The target is an archaeal sulfurtransferase of the TusA family: MADEELDVKGLTCPGPLVETRKKLKRMEVGATLLIRGDHAPSKKEVPETLAELGHEVISVTEDAGAWEVVVKKKV

The starting binder is a nanobody, numbered sequentially along its chain: QVQLQESGGGLVQAGGSLRLSCAASGRTSSIKIIGWFRQAPGKEREFVATVGWSVDKTVYADFVKGRFTLSRDNAKNMVYLQMNSLKPEDTAVYYCGADIIINFEEYEDDADYWGQGTQVTVSS

Predicted starting complex, target first:
């Protein structure tokens, strides 16, 4: 179970990343965030960009047109 | 990761000029916009000027129009802020900031990477 959750379904680029960045700023380093979205290009873009920013991507899953990313805040 | 290093700050008399430099290194191809922000003691950090990393589009805050000029040296991954006609209210720590998410469609007064800052002090 992640420490925090964020729903970005319905948003297209760069919306999922913008909202994820805002949420992560309010979280403690070491906390985990579950991100739920349904914009297909963001399934790859979100975890790749979060890794570039220095966070740890724990999982990326997809089912029935929706995706989930779990990330641990590292910085 | 992107690293940013500012230089060129210092003490200057009112009416004087300074040129700030920001060197970008690391994964600089990830940058979409880059620019300058400043923070005076007891105040919030505020946008000064930004430019597209790969696109020649520059935006200035209203308060600096006509006094500051932002330029970029693509070959050296350098961004400069030429500050003229400096006033005591320009006294602040100036930060180079880079954003890898936003491409001018929606701009926040924030960035993904920051330098350590360079102090600019304008005496009257």
């Amino acid at each position: 179970m992640a420490d925090e959750e964020l729903d970005v379904k319905g948003l297209t680029c760069p919306g999922p990343l913008v909202e994820t960045r805002k949420k992560l700023k309010r979280m403690e380093v070491g906390a985990t965030l579950l991100i739920r979205g349904d914009h297909a290009p963001s399934k790859k873009e979100v975890p790749e960009t979060l890794a570039e920013l220095g966070h740890e991507v724990i999982s990326v899953t997809e089912d029935a047109g929706a995706w989930e990313v779990v990330v641990k805040k590292k910085v | 990761q992107v690293q940013l290093q500012e230089s060129g700050g210092g003490l200057v008399q009112a009416g004087g000029s300074l040129r700030l430099s920001c060197a970008a290194s690391g994964r600089t191809s990830s940058i979409k916009i880059i620019g300058w922000f400043r923070q005076a003691p007891g105040k919030e950090r505020e946008f000064v000027a930004t430019v597209g990393w790969s696109v020649d589009k520059t935006v200035y805050a209203d308060f600096v129009k006509g006094r500051f000029t932002l330029s970029r040296d693509n070959a050296k991954n350098m961004v400069y802020l030429q500050m003229n006609s400096l006033k005591p209210e320009d006294t602040a720590v100036y930060y180079c900031g880079a954003d890898i998410i936003i491409n001018f469609e929606e701009y926040e007064d924030d960035a993904d990477y920051w330098g350590q800052g360079t102090q600019v002090t304008v005496s009257s």

All structures and outcomes described here are computed, so they are plausible predictions that no measurement has confirmed.

The first step changes Asp110 to Val in the binder's CDR3 loop, and the modelled interface deteriorates. A negative charge gives way to a small hydrophobic branch, but neither version has a reliable position on the target, so contacts cannot explain the result. The starting design remains the template, the best design so far, on which each new step is made.

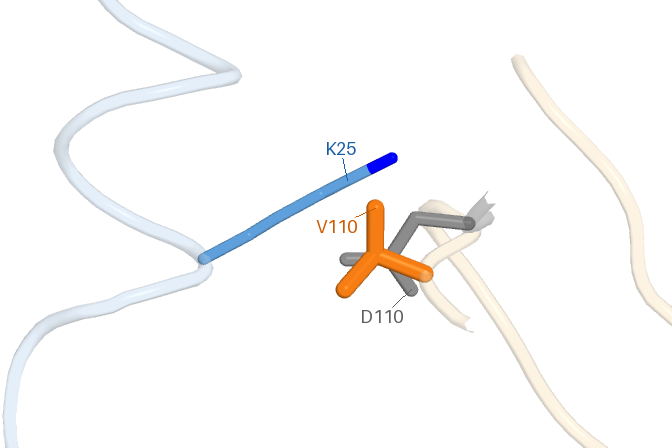
Asp110 to Val near target Lys25, with the old binder laid onto the new pose, the old side chain gray, the new one orange and the target's residues blue. The close-ups each come from a single predicted structure, whose polar contacts are dashed; the discussion ignores those that don't recur across predictions.

The next step pairs Ile100 to Leu with Glu106 to Gly, both in CDR3. The modelled interface deteriorates, and the binder's placement stays uncertain. One edit moves a hydrophobic branch, while the other removes a charge and loosens the backbone; their effects cannot be separated.

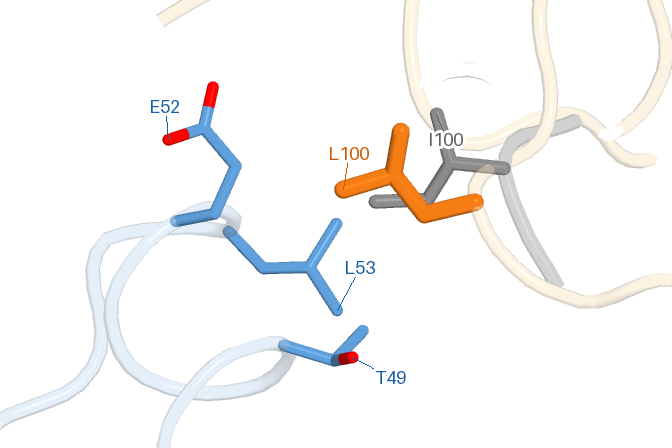
Ile100 to Leu, with target Thr49, Glu52 and Leu53.

With Ile100 to Pro, Ile101 to Val and Ile102 to Leu together, the modelled interface deteriorates. This stretch of CDR3 changes shape while staying nonpolar, and no dependable docking emerges to show which edit matters.

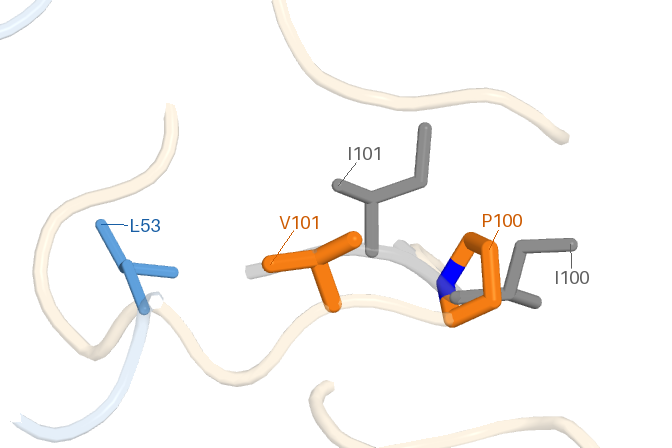
Ile101 to Val and Ile100 to Pro near target Leu53, with the old binder laid onto the new pose.

Ile101 to Asp, Asp110 to Gln and Asp112 to Val follow as one step, and the modelled interface deteriorates. The edits redistribute charge and hydrophobic surface along CDR3, but with the complex still poorly defined, the cause is unclear.

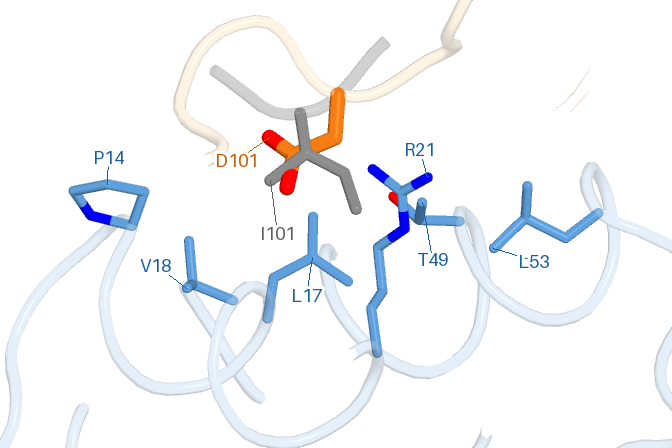
Ile101 to Asp among target Pro14, Leu17, Val18, Arg21, Thr49 and Leu53.

Ile101 to Gly, made alone, also causes the modelled interface to deteriorate. Removing the side chain may cost useful nonpolar surface or make the loop too flexible, although there are no trustworthy contacts against which to check either idea.

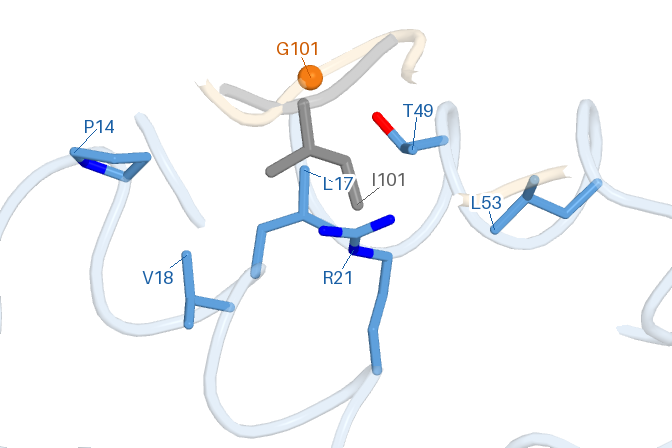
Ile101 to Gly, with target Pro14, Leu17, Val18, Arg21, Thr49 and Leu53.

When Ile100 to Pro is tried by itself, the modelled interface deteriorates. Proline restricts the backbone and lacks an amide hydrogen, which may suit this loop poorly, but the binding geometry remains unresolved. The starting design is still the template.

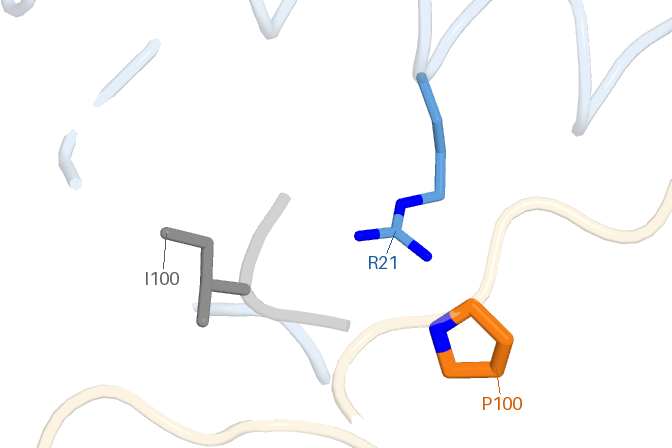
Ile100 to Pro near target Arg21, with the old binder laid onto the new pose.

The next step combines Ile102 to Leu, Asn103 to Asp and Glu106 to Trp, and the modelled interface improves. The binder now takes a well-defined position. Its Leu102 rests against Pro14 in a target loop, Asp103 lies against Val18 in a target helix, and Trp106 covers target Arg21 and Lys25.

Arginine and lysine carry their charges on long hydrocarbon stems, which make good partners for a broad aromatic ring. That may be part of the gain, but the credit belongs to the edits as a group. All three enter the template.

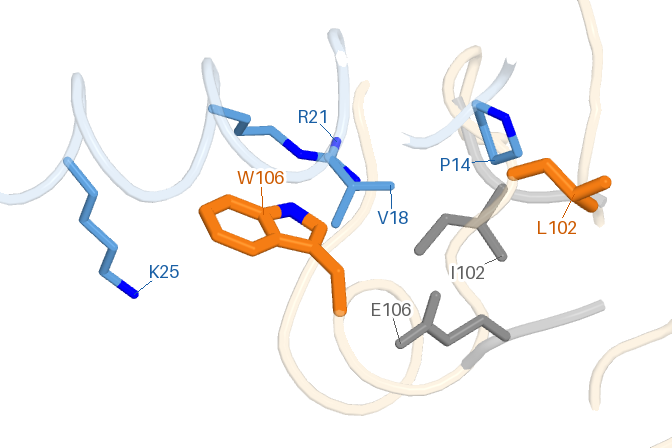
Ile102 to Leu and Glu106 to Trp, with target Pro14, Val18, Arg21 and Lys25.

Tyr107 to Phe improves the modelled interface further. The edit removes a hydroxyl from a CDR3 residue that has no lasting contact with the target in either form. The differences appear nearby, where binder Ile101 now reaches target Val18 and binder Trp106 reaches target Lys22. The effect is therefore probably indirect, perhaps through the way the loop settles. Phe107 is carried forward.

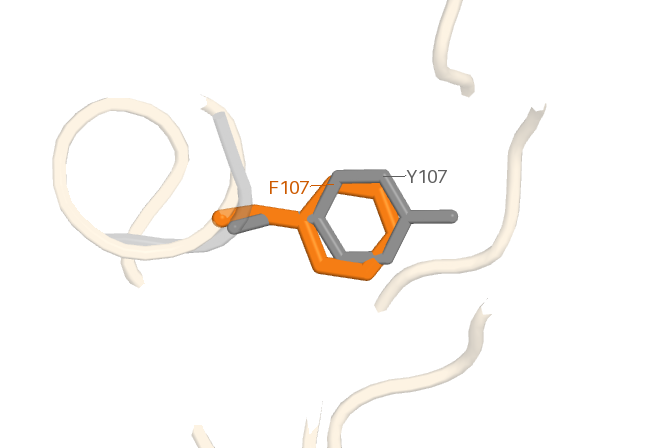
Tyr107 to Phe, with no target residue close enough to be drawn.

Under Asp99 to Thr and Ile100 to Leu, the modelled interface deteriorates. In the template, binder Asp99 forms a salt bridge with target Arg21, and Ile100 fits against target Thr49, Glu52 and Leu53. Threonine replaces the bridge with a hydrogen bond, and leucine no longer touches Thr49.

Elsewhere, binder Ile101 also loses target Thr49, Trp106 loses target Lys25, and the hydrogen bond from binder Tyr113 to target Glu52 shifts to that residue's backbone. This suggests a loop that sits less snugly, though either edit could be responsible. Neither is kept.

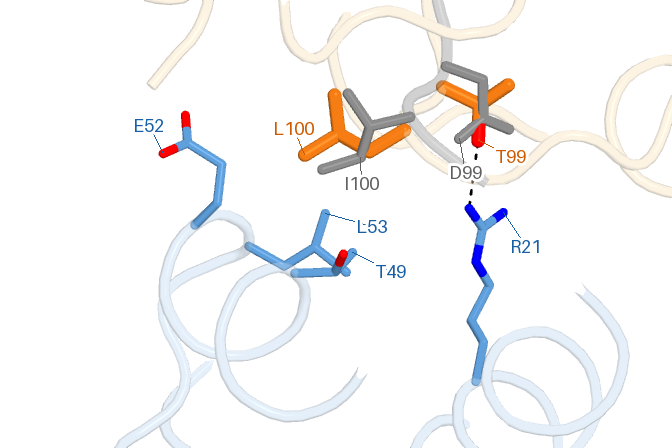
Ile100 to Leu and Asp99 to Thr, with target Arg21, Thr49, Glu52 and Leu53.

Asp103 to Lys makes the modelled interface deteriorate sharply. The aspartate lies against target Val18, whereas the lysine variant cannot be placed reliably at all. Target Arg21 and Lys22 are close by, so repulsion between positive charges is a reasonable explanation, and the longer side chain may also be hard to accommodate.

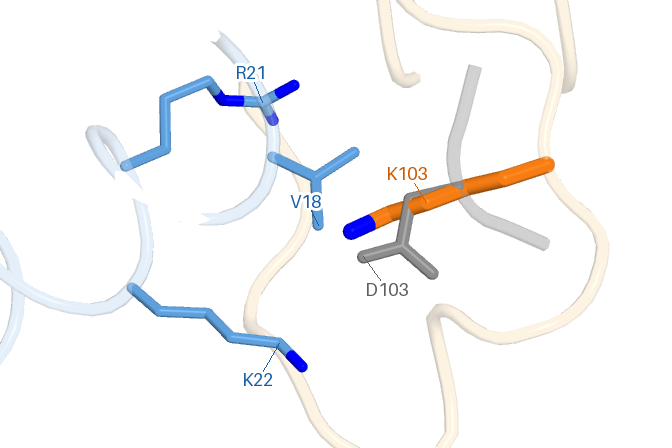
Asp103 to Lys, with target Val18, Arg21 and Lys22.

Ile101 to Tyr comes with Asp112 to Asn, and the modelled interface deteriorates greatly. The template's Ile101 nestles among target Leu17, Val18, Arg21 and Thr49, while its Asp112 forms a salt bridge with target Arg21 and touches Leu53. After the edits, no dependable arrangement remains. Tyrosine may be too bulky for that space, and neutral asparagine cannot form the salt bridge; either could account for the loss.

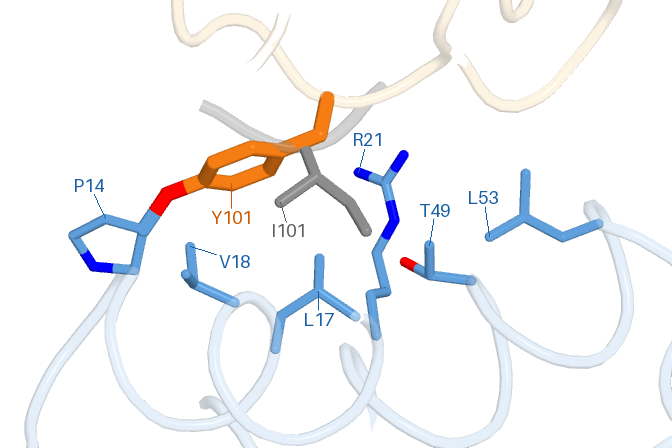
Ile101 to Tyr among target Pro14, Leu17, Val18, Arg21, Thr49 and Leu53.

With Asp103 to Ile, the modelled interface deteriorates severely. A hydrophobic side chain might seem a natural partner for target Val18, yet the binder loses its defined position. Since both lysine and isoleucine fare badly here, charge repulsion cannot be the whole explanation. The site more likely favors the aspartate itself, for its negative charge near a basic helix or for its influence on the loop's shape.

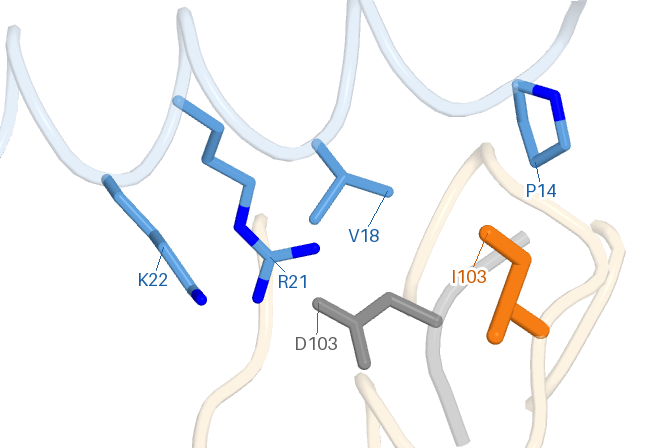
Asp103 to Ile, with target Pro14, Val18, Arg21 and Lys22.

Asp99 to Gly, Ile101 to Thr and Leu102 to Ile are made together, and the modelled interface deteriorates steeply. In the template, these positions supply a salt bridge to target Arg21, packing around target Leu17 and Val18, and contact with target Pro14, respectively. The variant has no reliable docking. A lost charge, a hydroxyl in a largely nonpolar site and a shifted branch are all possible causes, which this step cannot distinguish. The template is unchanged.

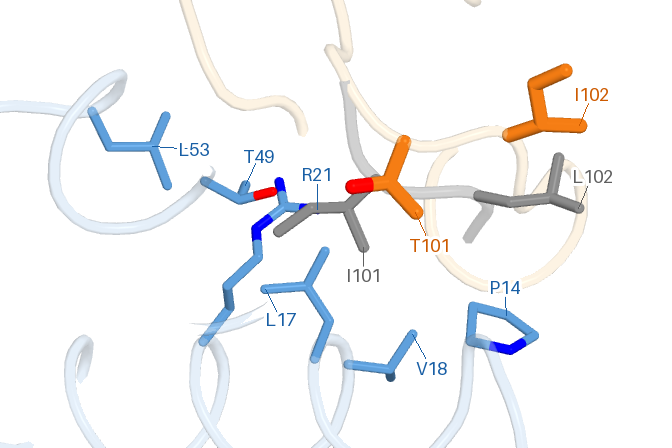
Ile101 to Thr and Leu102 to Ile, with target Pro14, Leu17, Val18, Arg21, Thr49 and Leu53.

In CDR1, Ser30 to Arg and Ile33 to Leu together improve the modelled interface. The binder's serine makes a hydrogen bond to target Glu52; the arginine forms a salt bridge with that glutamate and a hydrogen bond to target Thr49. Its long reach and positively charged tip suit this acidic, polar part of the site. Binder residue 33 makes no persistent target contact before or after, so Arg30 is the likelier contributor, though it is not tested alone. Both edits join the template.

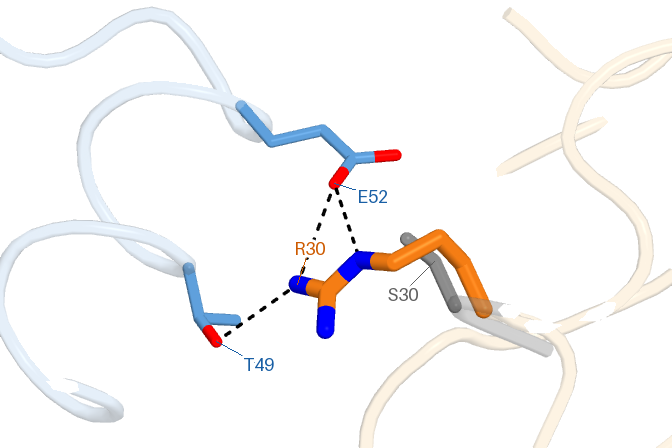
Ser30 to Arg, with target Thr49 and Glu52.

Asp99 to Gly now returns on its own, and the modelled interface improves. The salt bridge to target Arg21 disappears and glycine puts no steady contact in its place, so the contacts do not explain the gain. Glycine may ease the backbone at the base of CDR3, while binder Asp112 remains to pair with Arg21. The result also points to the edits at 101 and 102 as the likelier trouble in the earlier combination, although the template has changed since. Gly99 is kept.

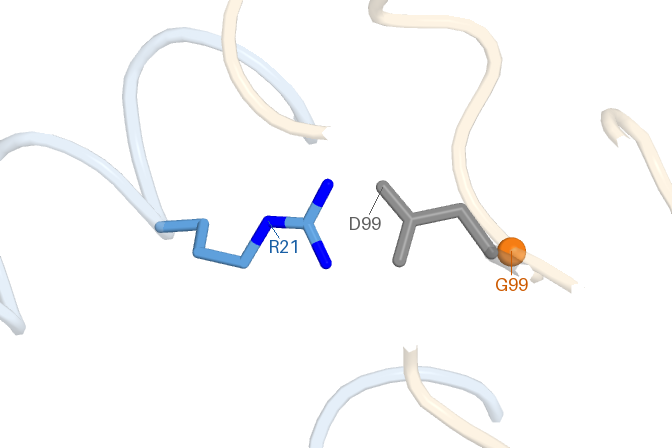
Asp99 to Gly beside target Arg21.

Val55 to Ile in CDR2, together with Glu108 to Arg in CDR3, leaves the modelled interface essentially unchanged. Neither position engages the target consistently in either form, which may be why even a charge reversal is tolerated. The edits are not adopted.

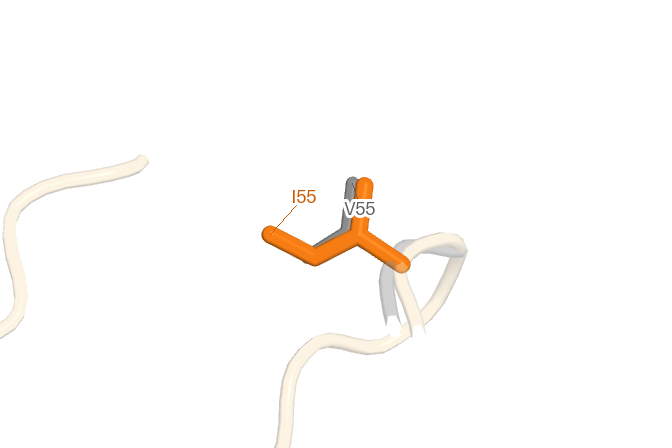
Val55 to Ile, with no target residue near enough to be shown.

When the edit is Trp106 to Tyr, the modelled interface deteriorates. Tryptophan spans target Arg21 and Lys25 in the current template, while tyrosine keeps only Arg21. These target residues lie about one helical turn apart, and the smaller ring appears unable to cover both. The template retains Trp106.

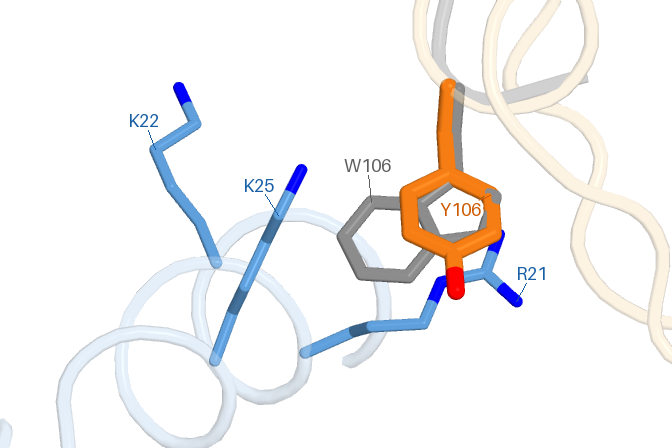
Trp106 to Tyr, with target Arg21, Lys22 and Lys25.

Val55 to Ile is then tried alone, and the modelled interface stays about the same. The extra carbon brings no lasting contact with the target, in keeping with the paired step. Val55 stays in the template.

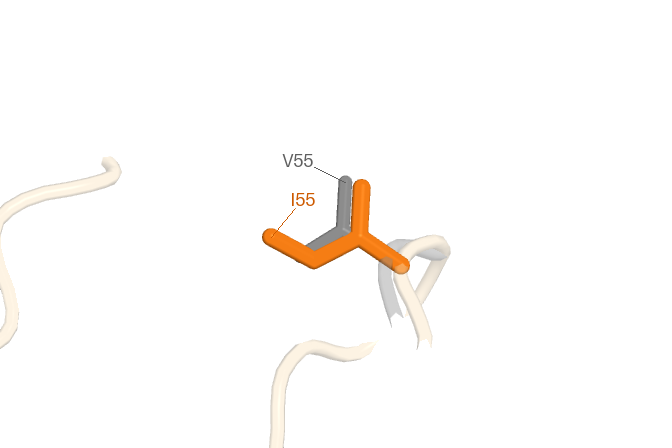
Val55 to Ile as a single edit, with no target residue close enough to appear.

Asp112 to Tyr causes the modelled interface to deteriorate drastically. The binder's aspartate pairs with target Arg21 and touches target Leu53; with tyrosine, the complex is no longer well defined. Because Asp99 is already gone, the edit probably leaves Arg21 without an acidic partner on the binder, and the large ring may also crowd the site.

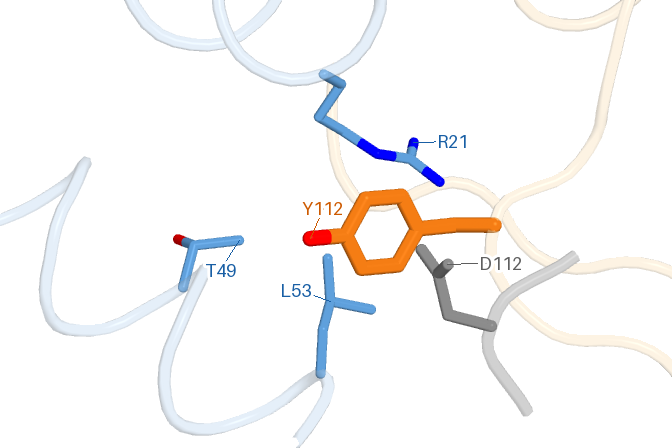
Asp112 to Tyr, with target Arg21, Thr49 and Leu53.

The best design overall is the template carrying Ser30 to Arg, Ile33 to Leu, Asp99 to Gly, Ile102 to Leu, Asn103 to Asp, Glu106 to Trp and Tyr107 to Phe. Its modelled interface is greatly improved over the start and is predicted with confidence.

Its sequence is: QVQLQESGGGLVQAGGSLRLSCAASGRTSRIKLIGWFRQAPGKEREFVATVGWSVDKTVYADFVKGRFTLSRDNAKNMVYLQMNSLKPEDTAVYYCGAGIILDFEWFEDDADYWGQGTQVTVSS

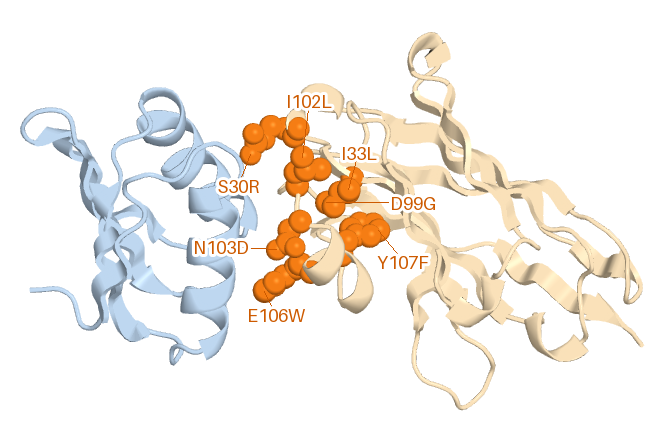
The whole final complex, with the target pale blue, the binder pale orange and the side chains that differ from the start as orange spheres.

Against this target, the predictions favor a binder that lays a hydrophobic stretch of CDR3 across a mostly helical surface and matches the charges around it. Branched aliphatic side chains form the center: binder Ile100 against target Thr49, Glu52 and Leu53, Ile101 against target Leu17, Arg21 and Thr49, and Leu102 against target Pro14. On the basic side of the site, they favor aspartate at binder position 103 beside target Val18, a broad tryptophan ring at 106 across target Arg21 and Lys25, and aspartate at 112 to pair with Arg21. On the acidic side, target Glu52 takes a salt bridge from binder Arg30 and a hydrogen bond from binder Tyr113. Away from direct contact, glycine at binder position 99 and phenylalanine at 107 are preferred, probably for how they let the loop sit.

The predictions argue against lysine or isoleucine at binder position 103, a smaller ring at 106 and tyrosine in place of the acid at 112. They also discourage replacing Ile100 or Ile101, although that evidence comes from combined edits or uncertain complexes. Not every salt bridge needs preserving: of the binder's acids that pair with target Arg21, the predictions favor keeping Asp112 and giving up Asp99 for glycine.